Side-chain edits to a minibinder against serine acetyltransferase

The target is a serine acetyltransferase from Bacteroidota: MNKSYSIIQDWQANRKYTKGKLITVCFRIAHLASRNSLMKILLMPYLIIYKLIFEWILGIEIPYNLNIGKGFVVWHGPGLIIHRNSIIGSNCTLRHATTIGNKGFSNIECPKIGNNVNIGAHVCILGNIIVGDNAIIGAGSIVIKDVPSNAVVAGNPARIVNYNSPSKPELSD

The starting design is a 64-residue minibinder: SMMDMLYIFFKKLDKVLKADVDTGDEDLSDDDDAEAKAKRTKKKMKKAAAHAKEFFKELYRQLQ

Predicted complex (target, then binder):
């Protein structure tokens, strides 16, 4: 057992939003239950109920075997759809009506999202792309190309509109 | 508050779920004959069943 894993590892990150606390705890329970064959068999009824309630009732598709780093923040929820082959780092924020997935027939062409990424509502992040650490993705953006670390992107198609650069001046001339 | 009680409940649940996961599987050699492999599989299943029983007992105790 990885002693650092906890079903409440997202609780503090969602401290301002009760629904986010509950969505992420339910996901972490399902993820923990799916980690080995025996646990998965024992908790199969929970995994079925998880899929039913999230996908069929709430309209939230967060596959329970998805690799999401600690500090996962979810705002609102409905219409959030994440393809199971996606990778999401630590301290990322996701919002409603956002799709993270492939562009077509290949399940291996899913995004890899870094750490501390803040993703707006009504965003699509599609294809075999890398979203770098600390990126900010503006609401309504269609992201189909790599996003550099610290970049702020917006639009359809998304393009860089700013950077989250340190403000400290450099010692130069 | 209700959220503080839920937090405490989930902390207790986390401990219960992790206690059962910590049983781990022992890796067995594939070079053994078929009978030896069957005995190890049966022992593994019996161990898993015992841990499942303890998990539900502990979960029941925590939820009272």
């Amino acid at each position: 057992m990885n002693k650092s894993y906890s079903i409440i590892q997202d609780w503090q990150a969602n401290r301002k939003y009760t629904k986010g606390k509950l969505i992420t705890v339910c996901f972490r329970i399902a993820h923990l239950a799916s980690r080995n064959s025996l646990m998965k068999i024992l908790l199969m009824p929970y995994l079925i109920i998880y899929k039913l309630i999230f996908e069929w009732i709430l309209g939230i598709e967060i596959p329970y075997n998805l690799n999401i780093g600690k500090g996962f923040v979810v705002w609102h929820g409905p219409g959030l759809i994440i393809h199971r082959n996606s990778i999401i780092g630590s301290n990322c924020t996701l919002r409603h009506a956002t799709t993270i997935g492939n562009k077509g027939f290949s399940n291996i062409e899913c995004p890899k999202i870094g750490n501390n990424v803040n993703i707006g509502a009504h965003v699509c992040i599609l294809g075999n792309i890398i979203v770098g650490d600390n990126a900010i993705i503006g609401a309504g953006s269609i992201v189909i190309k790599d996003v550099p670390s610290n970049a702020v992107v917006a639009g359809n198609p998304a393009r860089i509109v700013n950077y989250n650069s340190p403000s400290k001046p450099e010692l130069s001339d | 508050s209700m959220m503080d009680m839920l937090y405490i409940f989930f902390k207790k649940l986390d401990k219960v779920l992790k206690a059962d996961v910590d049983t781990g599987d022992e890796d067995l050699s594939d070079d053994d004959d078929a009978e030896a492999k069957a005995k190890r599989t049966k022992k593994k299943m019996k161990k898993a069943a015992a841990h499942a029983k303890e998990f539900f007992k502990e979960l029941y105790r925590q939820l009272q």

The site is largely hydrophobic, formed by target helices and a loop near the N-terminus. The binder's first helix lies across it, with M3, Y7 and F10 gathered around target W11, L13 and D14 against target I7 in the loop, and L17 and V21 reaching target L32 and M39. Every structure and binding effect here comes from computation, not measurement.

The first design carries F55L, in the binder's second helix, and is predicted to bind more tightly than the start. Phenylalanine has no consistent target contact, and leucine only grazes target L42, so the contacts explain little of the gain. This becomes the current lead.

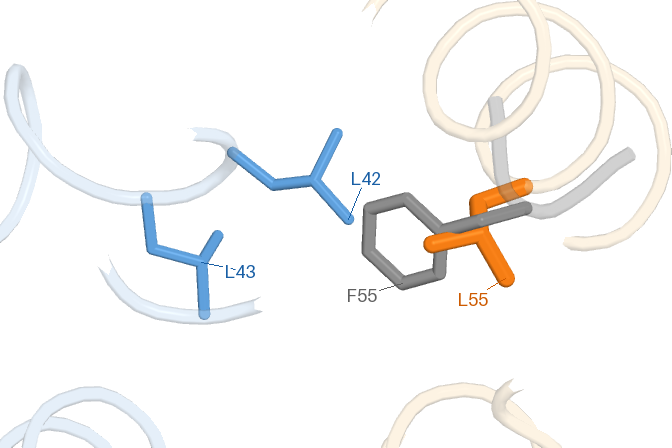
F55L beside target L42 and L43, with the old side chain in gray, the new one in orange and target residues in blue. Each close-up shows one of several predicted models, with close polar atoms joined by dashes; the text counts only contacts that most of the models share.

With D14L, the design is much less likely to bind, by the model. The aspartate rests against target S6 and I7 and hydrogen-bonds to the I7 backbone. Leucine's side chain cannot make that bond, which probably matters, though the variant cannot be placed reliably on the target.

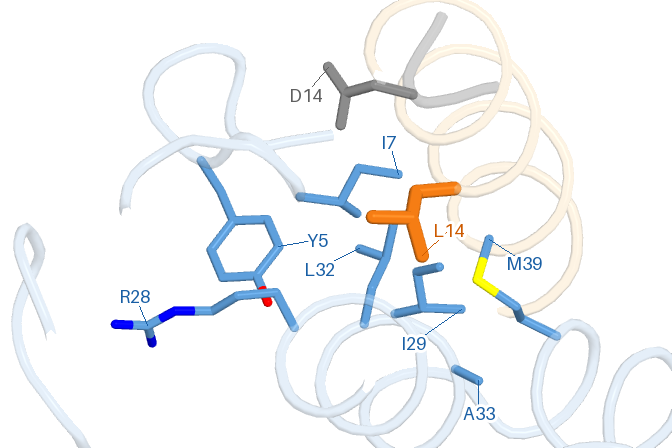
D14L laid onto the current lead's pose, near target Y5, I7, I29 and L32.

D27I leaves predicted affinity about the same. Neither aspartate nor isoleucine keeps hold of the target in this design, and the edit is not carried forward.

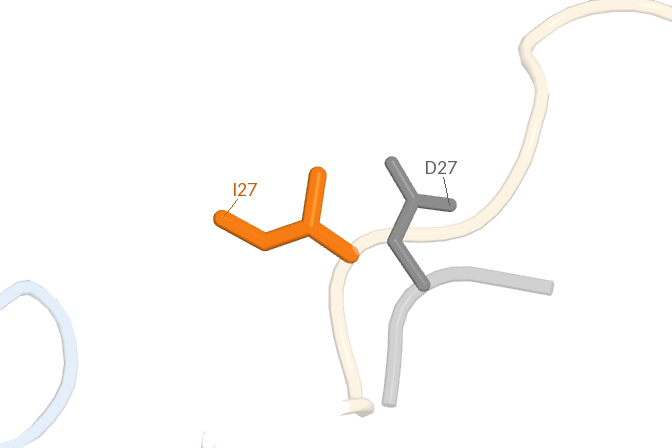
D27I, with no target residue close enough to draw.

F10Y is predicted to be damaging. The phenylalanine sits among target I7, W11, V25 and I29, where an added hydroxyl may find neither room nor a hydrogen-bond partner. The variant's placement is too uncertain to confirm this.

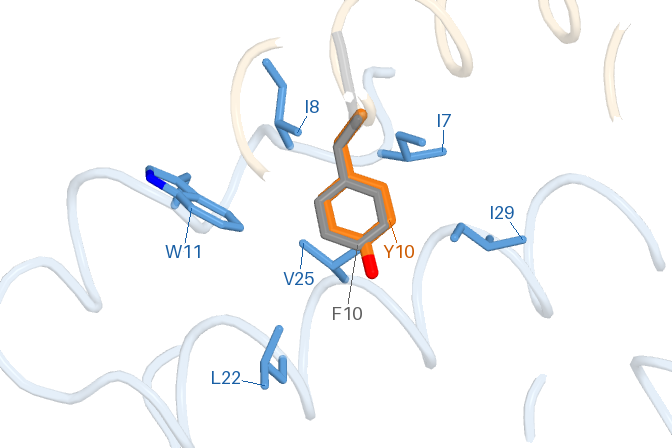
F10Y among target I7, W11, V25 and I29.

D20L gives much higher predicted affinity. The aspartate has no lasting contact, whereas leucine lies against target L42. Its neighbours gain too: binder L17 now reaches target I7 and I29, and binder V21 reaches target L32. Replacing a charge with a hydrophobic side chain seems to seat this stretch of helix more closely. The current lead now carries F55L and D20L.

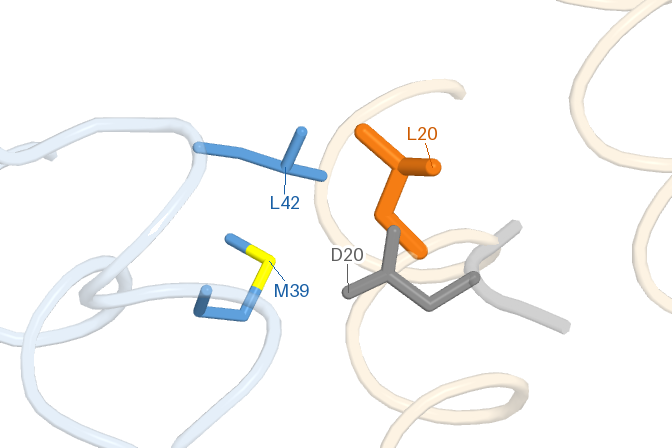
D20L next to target M39 and L42.

Y7W is predicted to be tolerated, with no real gain. Tryptophan covers target I8 and W11 just as tyrosine does, so the larger ring finds no new partner. Tyrosine stays.

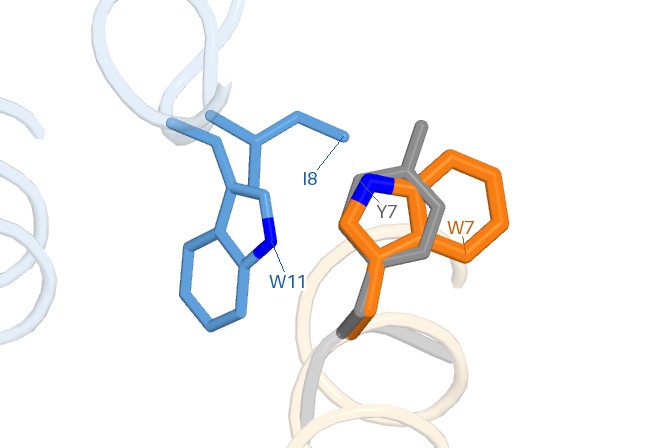
Y7W beside target I8 and W11.

The L6V design is predicted to bind about as tightly as the current lead. Leucine brushes target W11 and L22, and valine only W11. Elsewhere, binder D14 gains a hydrogen bond to target S6, while binder M3 loses target K21. The edit is not kept.

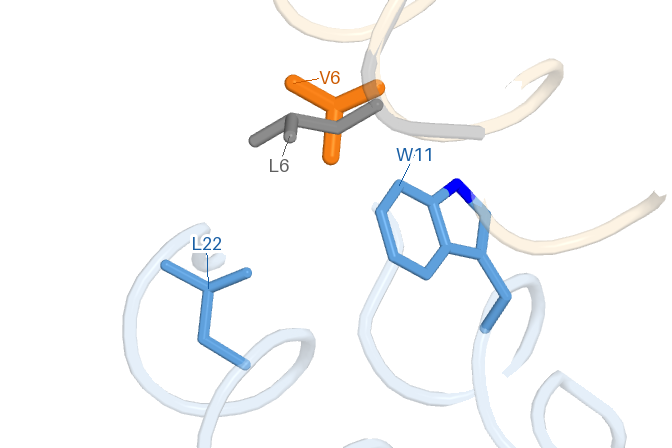
L6V near target W11 and L22.

V21T is predicted to bind much more weakly. Valine nestles against target L32, R35 and M39, and its backbone hydrogen-bonds to target N36. Threonine keeps only L32 and M39. Binder L20 and T23 also lose target L42 and L38, respectively, and the salt bridge from binder D25 to target R35 breaks. Because the two side chains are so similar in shape, the likely problem is a hydroxyl where a methyl group used to pack.

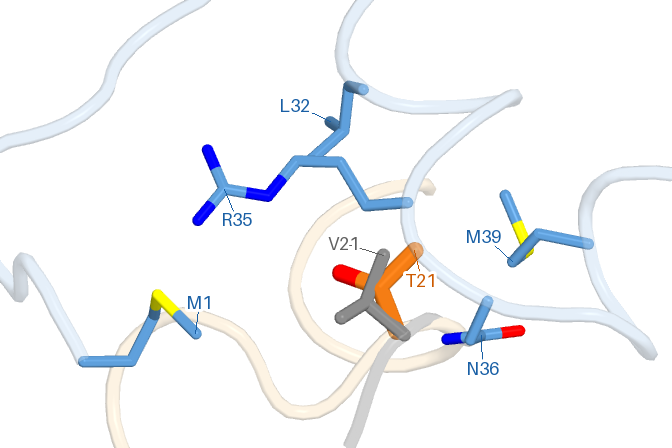
V21T among target L32, R35, N36 and M39.

Predicted affinity is much lower with L13T. Both residues touch target I7, but binder F10 loses its contact with target I29. The shorter, more polar threonine, which is also less suited to a helix, may give the neighbouring ring poorer support.

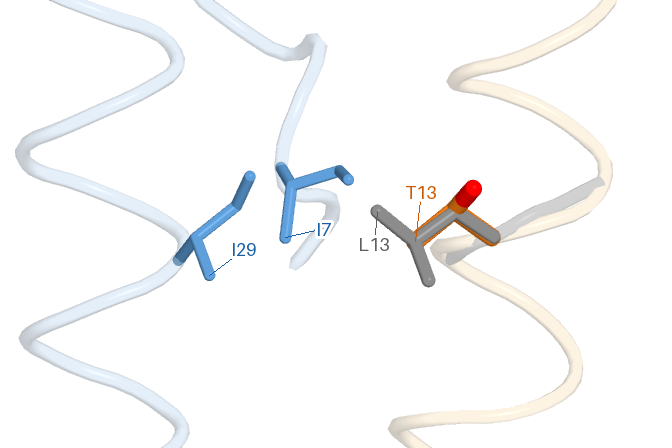
L13T beside target I7 and I29.

L20W is predicted to be highly damaging. Tryptophan keeps leucine's contact with target L42 and adds target M39 and L43, while distant binder M3 loses target K21. That loss also occurs with the tolerated L6V, so the contacts do not explain the result. The ring may simply be too bulky to fit comfortably.

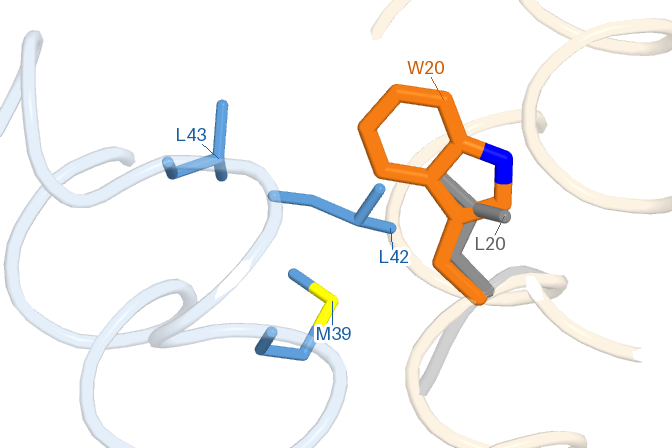
L20W with target M39, L42 and L43.

At the same position, L20E makes the design far less likely to bind, by the model. Glutamate gives up target L42 and only skims M39. Binder L17 loses target I7 and I29, and binder V21 loses target R35. This undoes much of what D20L brings, suggesting that a negative charge is unwelcome beside this hydrophobic patch.

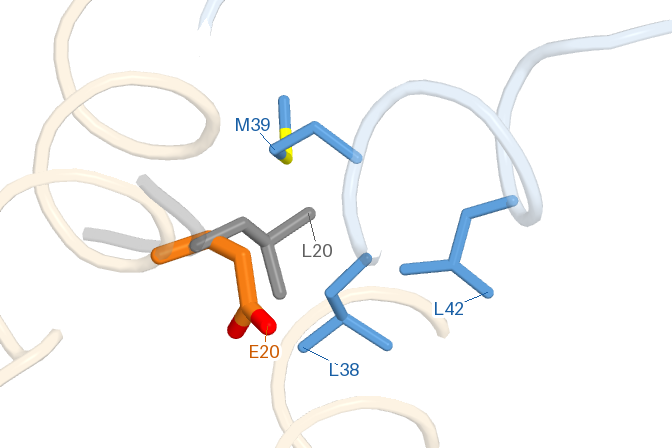
L20E near target L38, M39 and L42.

F10D sharply lowers predicted affinity. In the current lead, the ring contacts target I7, I8, W11, V25 and I29, while the aspartate variant has no dependable bound structure. A small, charged side chain presumably leaves that space unfilled and is costly to remove from water.

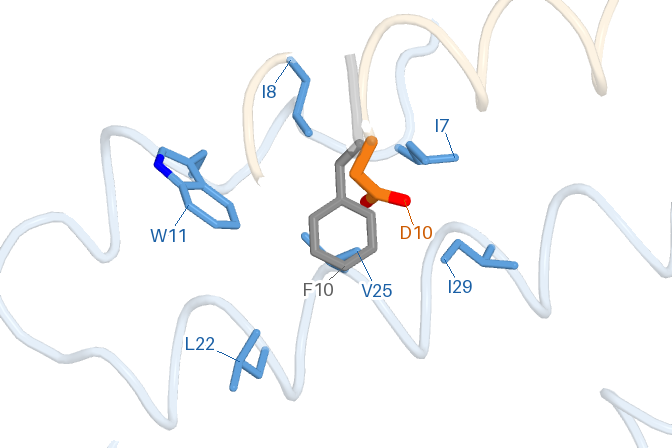
F10D laid onto the current lead's pose, among target I7, I8, W11, V25 and I29.

The L17P design is predicted to bind far more weakly. Leucine spans target I7, I29, L32 and M39, but proline retains only L32, and binder V21 loses its contacts with target L32, R35 and N36. Proline lacks the backbone NH that a helix relies on, so distortion probably adds to the lost packing.

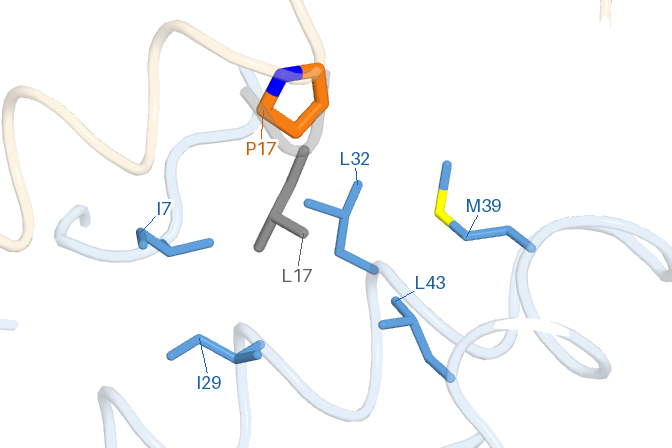
L17P among target I7, I29, L32 and M39.

Y7E makes little difference to predicted affinity. Glutamate loses tyrosine's contact with target I8 but still leans on W11 and adds a hydrogen bond to it, which may compensate. The current lead keeps tyrosine.

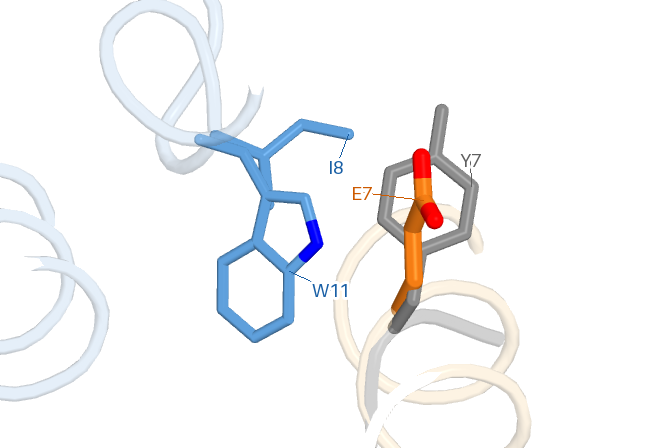
Y7E beside target I8 and W11.

K18H is predicted to be tolerated. Histidine preserves lysine's hydrogen bond to the backbone of target Y5 and adds packing against target Y5 and L32. The extra contact brings no clear benefit, so lysine stays.

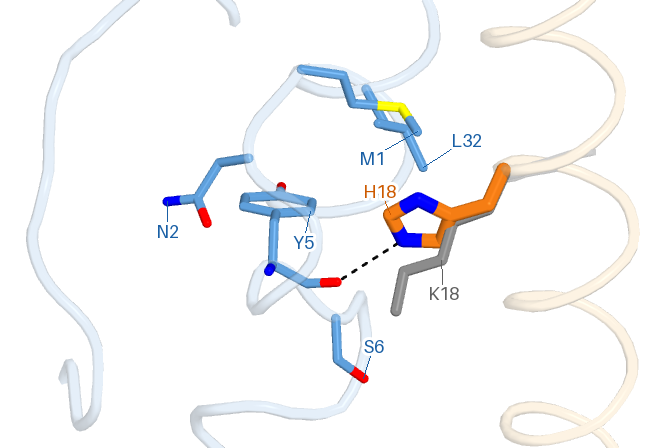
K18H near target M1, Y5 and L32.

With L6E, predicted affinity is far lower. Leucine only lightly touches target W11 and L22. Glutamate presses against W11, but binder M3 loses target W11, T18 and K21. Since valine is tolerated here, the charge may be what dislodges the start of the helix.

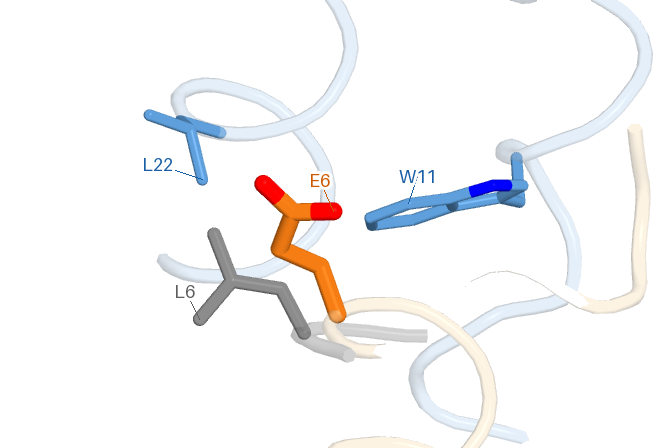
L6E near target W11 and L22.

D27I, now made on a lead that includes D20L, is predicted to be advantageous. Where aspartate has no stable contact, isoleucine meets target L38, and binder L28 settles against target N36 and L38. In exchange, binder L17, L20 and T23 lose target M39, L42 and L38, respectively. The same edit is neutral without D20L, so leucine at position 20 may bring this end of the helix within reach of the target. The edit is kept.

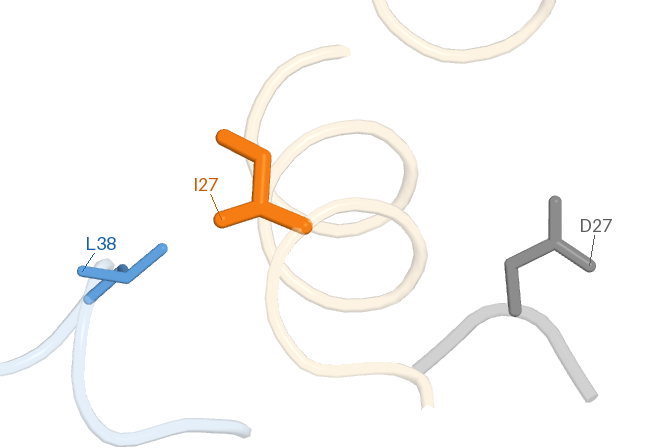
D27I beside target L38, with the previous binder laid onto the new pose.

The best design of the series combines F55L, D20L and D27I, and is predicted to bind much more tightly than the start, with a confidently modelled interface: SMMDMLYIFFKKLDKVLKALVDTGDEILSDDDDAEAKAKRTKKKMKKAAAHAKELFKELYRQLQ

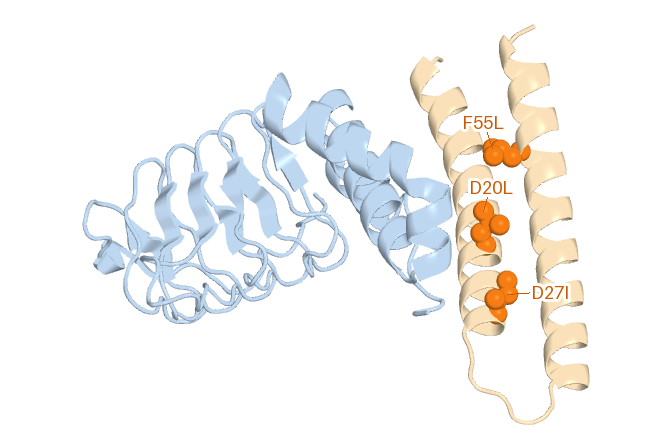
The final complex, with the target in pale blue, the binder in pale orange and the side chains changed by F55L, D20L and D27I as orange spheres.

Against this target, the predictions favor a helix with a continuous, well-fitted hydrophobic face. Its centre is binder F10, L13 and L17, packed around target I7 and I29. The face continues with leucine at binder position 20 and valine at 21, near target M39, and, once that leucine is present, isoleucine at 27 against target L38. Leucine is also preferred to phenylalanine at binder position 55, for unclear reasons.

Polar contacts border this face. Binder D14 hydrogen-bonds to the target loop's backbone and appears worth preserving, while either lysine or histidine serves at binder position 18. Binder D25 pairs with target R35, and binder M3 rests on target W11, though neither is tested by an edit of its own. Binder position 7 is permissive, accepting tyrosine, tryptophan or glutamate.

In the binder, the predictions disfavor negative charge at positions 6, 10 and 20, hydroxyl-bearing replacements at 10, 13 and 21, leucine at 14, proline at 17 and tryptophan at 20. They favor side chains matched in size and polarity to their patch of the target over ones that merely touch more of it.